Designing a minibinder against a cupin protein

A histidine on one of the target's loops lies between a pocket lined with hydrophobic side chains and a stretch of polar surface. This is the site addressed here, on a cupin domain-containing protein from Salinigranum halophilum. The binder has 63 residues, arranged as three helices and a short tail.

Target sequence: MSHTETGPEPLVRRADEVTYEDVDAAAGMKKGVLVSDADGAPHFAIRRFTLEPGAAVPKHTNEVEHEQHVLAGEYTVGLGDEEVTVRAGDSLFIPAGTVHWYRNDGDEEGAFLCAVPNGDDAIDVVDED

Starting binder: QPRERMSPRQRRHVELMAEILEEQLGNPAARRALAAARRALREGDVASYREFRRELKRGGFDI

All structures are computed, and each change in binding reflects how a model rates the variant's interface, with nothing measured. Every step makes substitutions in the binder and is compared with the current lead, initially the starting design. The partners named for binder residues belong to the target.

1. What follows from changing Arg58 to Lys and Ile63 to Leu, when Arg58 grazes the target's Asp24 and Ile63 fills the pocket of Val23, Met29, Phe49, Val57, Tyr102 and Phe112? The pair is computed to be unfavorable. No reliable binding arrangement emerges. Both substitutions are conservative, but leucine branches farther from the backbone than isoleucine, which may matter in a pocket.

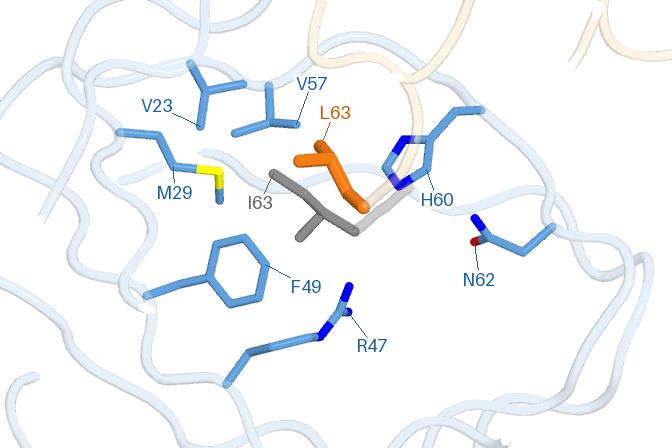
Ile63 to Leu is shown near the target's Met29, Phe49 and Val57, with the old side chain gray, the new one orange and target residues blue. These views use one predicted model apiece and draw its polar contacts as dashes; some don't hold up in repeat predictions, and the text doesn't count them.

2. Tail residue Gly60 lies lightly against the target's Val23, and Phe61 rests on Ala25, Pro58 and His60. How do Gly60 to Asn and Phe61 to Val fare? They come out behind in the prediction. The binder's placement becomes uncertain. Valine probably covers less surface than the ring, and asparagine may restrict the tail's bending.

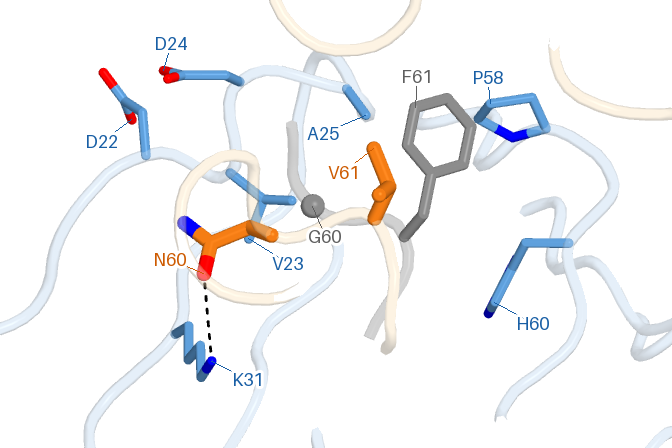
Phe61 to Val and Gly60 to Asn appear with the target's Val23, Ala25, Pro58 and His60.

3. Arg32 in the second helix forms a salt bridge with the target's Asp24, while Arg50 in the third just reaches Asp121. What do Arg32 to Ala and Arg50 to Tyr do? Together they are predicted to diminish binding. The model settles on no trustworthy complex. Both remove a positive charge near an aspartate, a plausible cost.

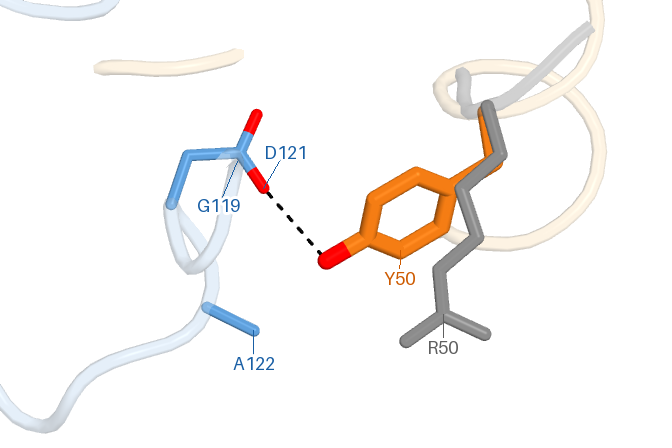
Arg50 to Tyr is drawn beside the target's Gly119, Asp121 and Ala122.

4. His13 in the first helix lies along the target's Thr61, Asn62 and Glu63, hydrogen bonding to the Thr61 backbone. What happens with His13 to Lys, plus Gly60 to Trp beside Val23? The variant is expected to reduce affinity. Its contacts cannot be assigned with confidence. Lysine may not reproduce the ring's hydrogen bond geometry, and tryptophan could crowd the tail.

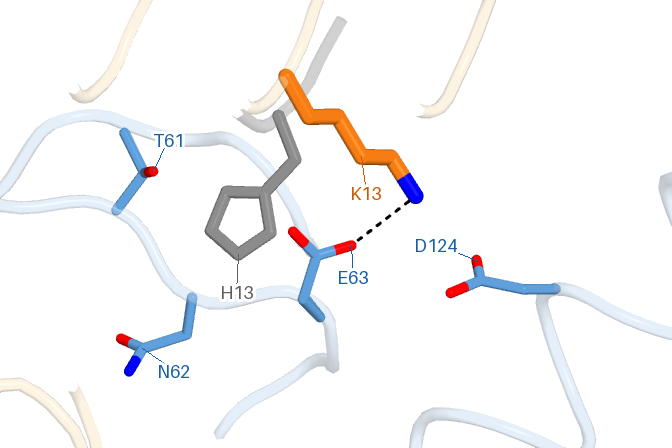
His13 to Lys is shown with the target's Thr61, Asn62 and Glu63.

5. Asn27 skims the target's Ala25 and Pro58, Asp62 forms salt bridges with Lys31 and Arg47, and Ile63 occupies the pocket. How does the binder respond to Asn27 to Phe, Asp62 to Glu and Ile63 to Met? The combination is predicted to be damaging. With no dependable structure, the cause stays open. Glutamate keeps the charge and methionine stays nonpolar, but their added length may fit poorly.

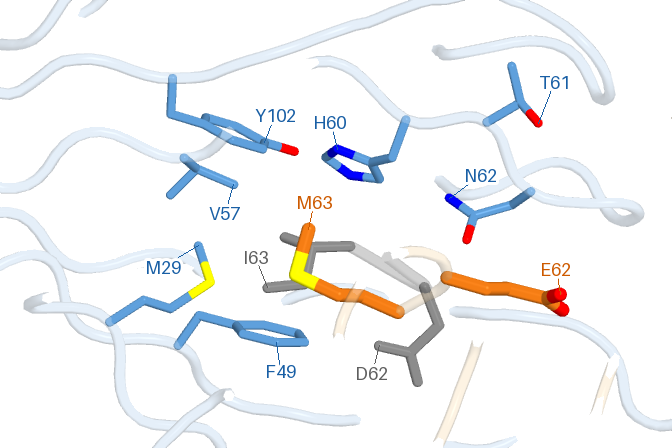
Ile63 to Met and Asp62 to Glu appear near the target's Met29, Phe49, His60 and Tyr102.

6. Gly59 ends the third helix with a backbone hydrogen bond to the target's Ala25, and Gly60 brushes Val23. What is the effect of Gly59 to Trp with Gly60 to Ile? This version falls behind in the prediction. It finds no convincing position on the target. Bulky side chains may obstruct the turn that leads the tail into the pocket.

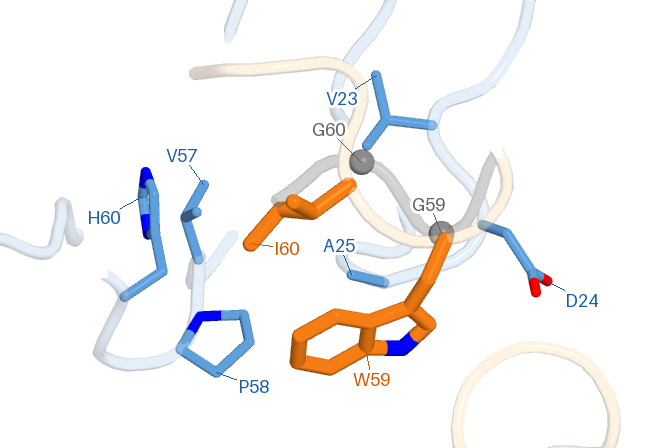
Gly59 to Trp and Gly60 to Ile are drawn with the target's Val23, Asp24 and Ala25.

7. Asn27 has only glancing contact with the target's Ala25 and Pro58, as does Lys57 with Lys31, while Gly59 bonds to Ala25. Where do Asn27 to Ser, Lys57 to Arg and Gly59 to Asn leave the design? The set is computed to be unfavorable. The complex is too uncertain to interpret, and the original contacts offer no clear explanation.

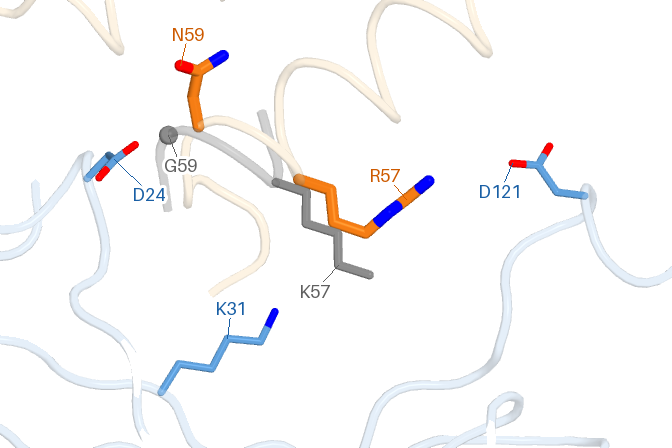
Gly59 to Asn and Lys57 to Arg are shown near the target's Asp24, Lys31 and Asp121.

8. Met17 in the first helix leans against the target's His60 and Thr61, and Arg53 in the third pairs with Asp121. What comes of Met17 to Ala and Arg53 to Lys? They are expected to reduce affinity sharply. No credible arrangement remains. Alanine likely leaves a gap, and lysine, though still positive, lacks arginine's broad hydrogen bonding group.

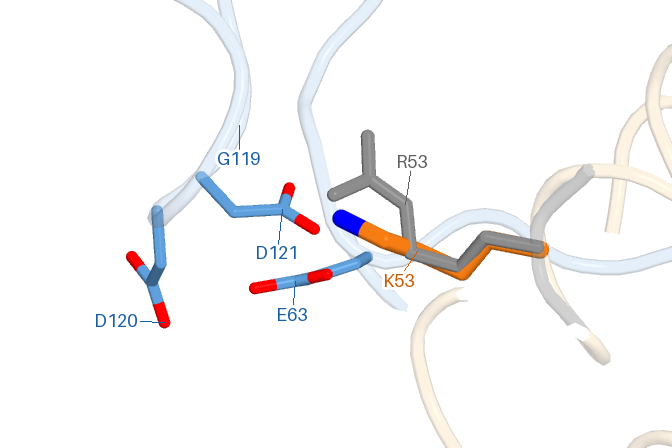
Arg53 to Lys, with the variant superimposed on the earlier design's pose, appears near the target's Glu63, Asp120 and Asp121.

9. His13 and Met17 both meet the target's Thr61, and Gly59 bonds to Ala25. What results from His13 to Leu, Met17 to Leu and Gly59 to Met? The variant comes out far behind in the prediction. The model cannot place it reliably. Leucine cannot make His13's side-chain hydrogen bond, although the other substitutions could contribute as much.

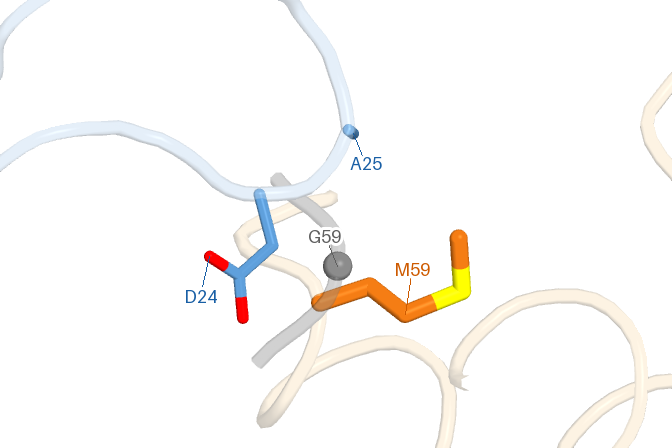
Gly59 to Met is drawn beside the target's Asp24 and Ala25.

10. With Arg53 paired to the target's Asp121 and Ile63 in the pocket, how do Arg53 to Leu and Ile63 to Gln perform? They are predicted to diminish binding. The docking is again uncertain. One removes a charge facing an acid and the other offers a polar amide to hydrophobic walls, so either could be responsible.

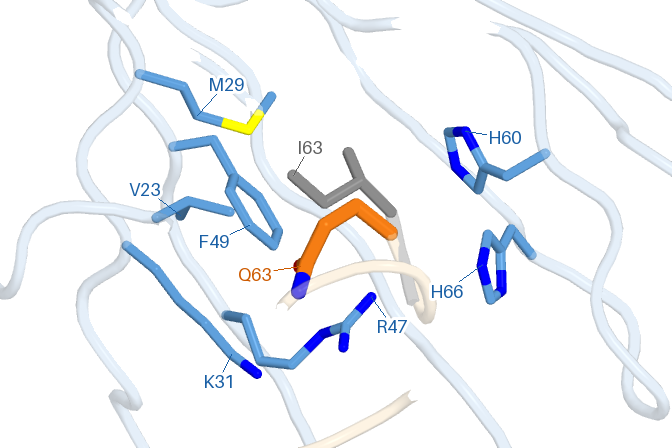
Ile63 to Gln is shown among the target's Val23, Met29, Phe49 and His66.

11. Asn27 sits loosely by the target's Ala25 and Pro58, and Arg50 by Asp121. What do Asn27 to Tyr and Arg50 to Lys bring? The computed effect is unfavorable. No well-defined complex results, which such light original contacts do not explain.

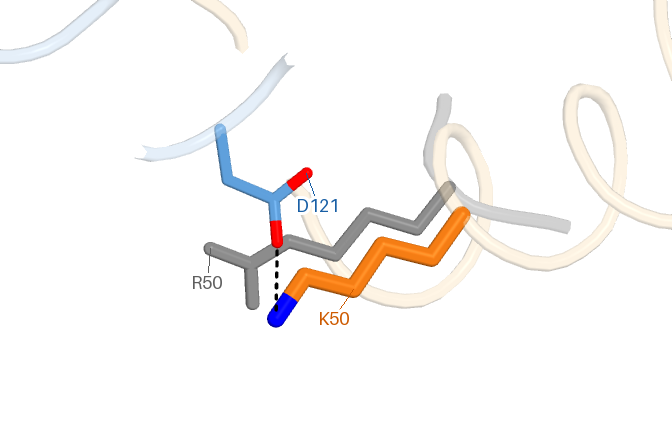
Arg50 to Lys appears next to the target's Asp121.

12. Ile20 in the first helix rests against the target's Lys59 and Val99, and Gly59 bonds to Ala25. What happens after Ile20 to Leu and Gly59 to Ser? The pair is predicted to boost binding greatly, and it becomes the current lead. Leu20 keeps the old partners and adds the target's His60, Ser59 retains the backbone bond, and binder Ala29 now meets Asp24. Leucine's shape may fit this surface better, while serine seems small enough for the turn. Their separate shares are unknown.

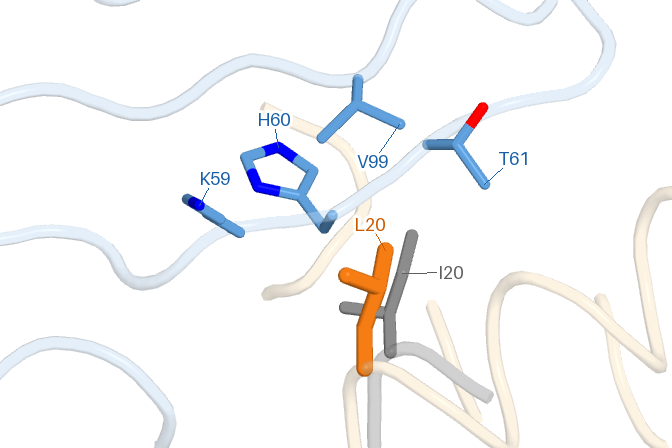
Ile20 to Leu is drawn with the target's Lys59, His60, Thr61 and Val99.

13. Leu20 now contacts the target's Lys59, His60 and Val99, Arg32 pairs with Asp24, and Phe61 covers Ala25, Pro58 and His60. How do Leu20 to Ala, Arg32 to Ser and Phe61 to Trp compare? They are predicted to be severely damaging. Ala20 reaches only Lys59, Ser32 has no lasting partner, and Trp61 covers the same residues but loses a backbone bond to Asn62. Binder Ile63 also loses Val57 and its bond to His100. Despite some new tail contacts, the smaller side chains and displaced tail probably loosen the fit.

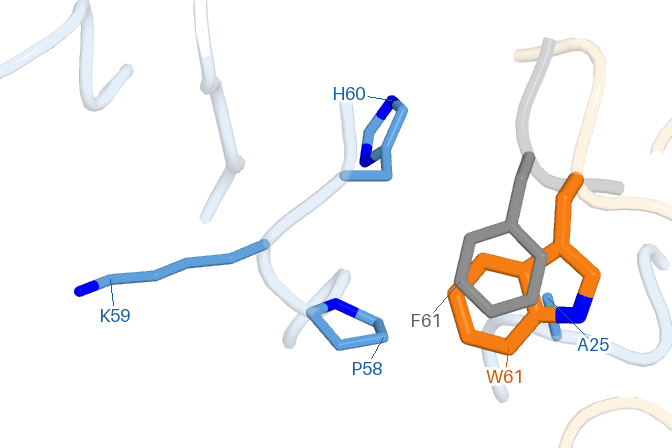
Phe61 to Trp is shown against the target's Ala25, Pro58 and His60.

14. Met17 lies on the target's His60 and Thr61, and Ile63 fills the pocket. What is the result of Met17 to Gln with Ile63 to Gly? Affinity is expected to drop. Gln17 keeps both partners and adds a hydrogen bond to the Thr61 backbone. Gly63 makes only backbone bonds, to His100 and Tyr102, so the vacated pocket is the likelier cause.

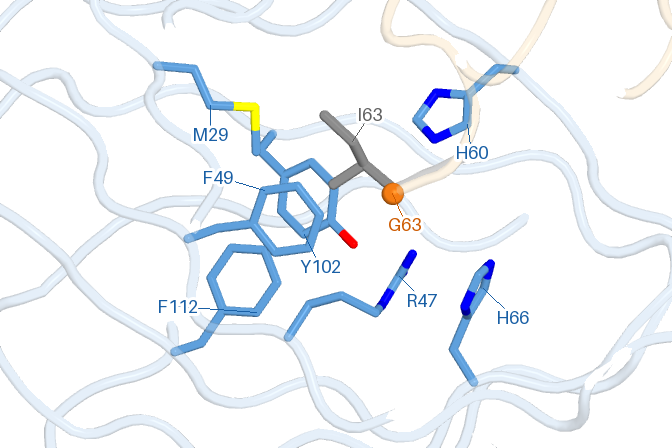
Ile63 to Gly appears among the target's Met29, Phe49, Tyr102 and Phe112.

15. Gln10 only just reaches the target's Glu63, Gln24 touches Pro58 and bonds to the Lys59 backbone, and Ile63 sits in the pocket. What follows from Gln10 to Arg, Gln24 to Asn and Ile63 to Val? The combination is predicted to be advantageous and is carried forward as the current lead. Arg10 forms salt bridges with Glu63 and Asp124. Asn24 keeps Pro58 but loses the hydrogen bond, and Val63 keeps the pocket's hydrophobic contacts except Val23. The new charge pairing plausibly outweighs these losses, though it is not tested alone.

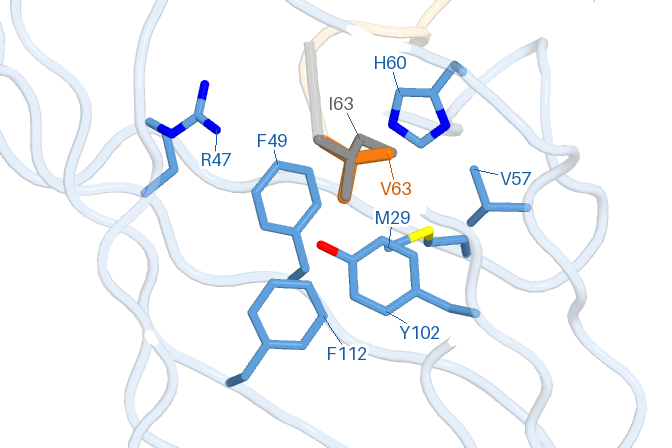
Ile63 to Val is drawn within the target's Met29, Phe49, Val57, Tyr102 and Phe112.

16. Arg10 pairs with the target's Glu63 and Asp124, His13 bonds to Thr61, and Val63 holds the pocket. What do Arg10 to Gln, His13 to Phe and Val63 to Ile produce? The prediction puts them behind the current lead. Gln10 loses its salt bridges, binder Arg9 loses its own to Glu63, and Phe13 keeps its neighbors without the hydrogen bond. Ile63 touches the same residues as valine, which points to the lost polar interactions as the cause.

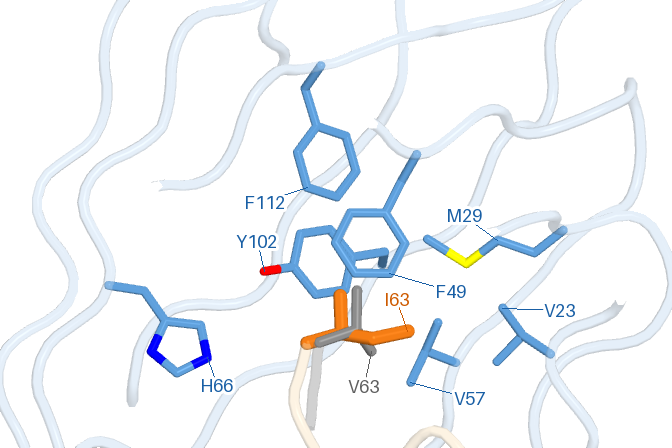
Val63 to Ile is shown with the target's Met29, Phe49, Val57 and Phe112.

17. Glu4 has no consistent partner, whereas Arg10 engages the target's Glu63 and Asp124. How do Glu4 to Leu and Arg10 to Leu fare? The model predicts diminished binding. Leu4 picks up the target's Val125, but Leu10 merely grazes the acids. A peripheral hydrophobic contact apparently cannot replace the salt bridges.

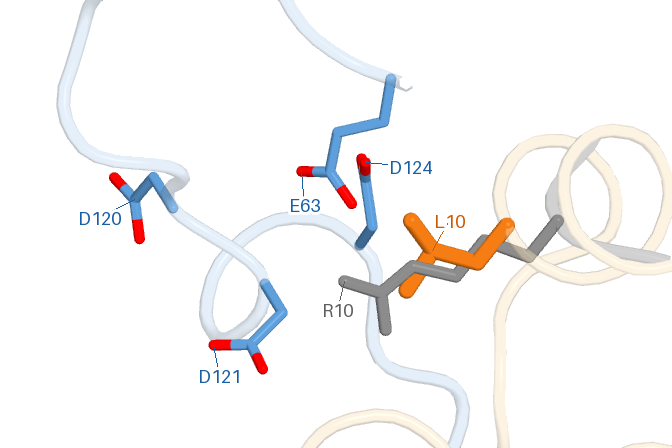
Arg10 to Leu appears near the target's Glu63, Asp120, Asp121 and Asp124.

18. Met17 meets the target's His60 and Thr61, Arg32 pairs with Asp24, and Ser59 bonds to Ala25. What comes of Met17 to Asp, Arg32 to Met and Ser59 to Glu? They are computed to be strongly unfavorable. The binder has no dependable placement. Removing a positive charge and adding negative ones likely suits this acidic surface poorly, and aspartate gives up methionine's nonpolar reach.

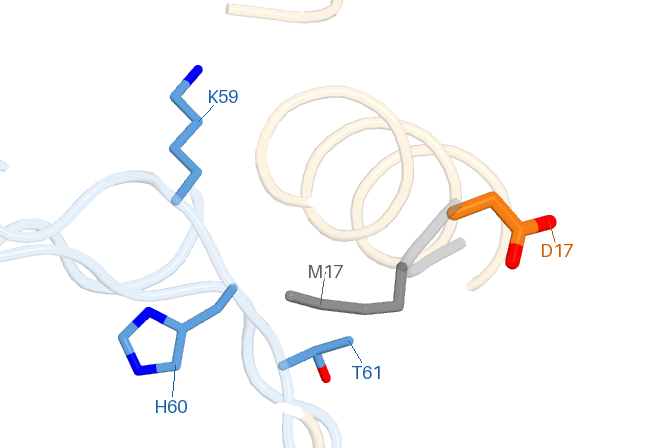
Met17 to Asp, with the variant superimposed on the earlier design's pose, is drawn by the target's Lys59, His60 and Thr61.

The best design overall comes from step 15. It carries Gln10 to Arg, Ile20 to Leu, Gln24 to Asn, Gly59 to Ser and Ile63 to Val. It is predicted to bind far better than the start, with a confidently modelled interface.

Final binder: QPRERMSPRRRRHVELMAELLEENLGNPAARRALAAARRALREGDVASYREFRRELKRSGFDV

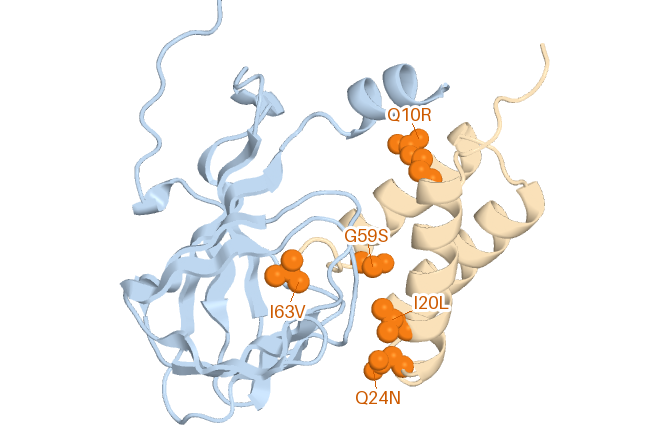
The final complex shows the target in pale blue and the binder in pale orange, with side chains that differ from the start as orange spheres.

What does this target want? Since every step combines substitutions, preferences at single positions are inferences. The predictions favor a tail ending in valine or isoleucine at binder position 63, set among the target's Met29, Phe49, Val57, Tyr102 and Phe112. Just before it, Asp62 pairs with the target's Lys31 and Arg47, and Phe61 covers Ala25, Pro58 and His60. The turn into the tail does best with small residues, Ser59 and Gly60.

Along the first helix, the predictions favor hydrogen bonding His13, long nonpolar Met17 and Leu20 against the target's loop from Lys59 to Glu63. They also favor arginines facing the target's acids: Arg9 and Arg10 at Glu63, Arg10 also at Asp124, Arg32 at Asp24, and Arg50 and Arg53 at Asp121. They disfavor designs that remove those charges, crowd the turn, cut back the side chains at positions 17 and 20, or leave the pocket empty or filled by a polar group.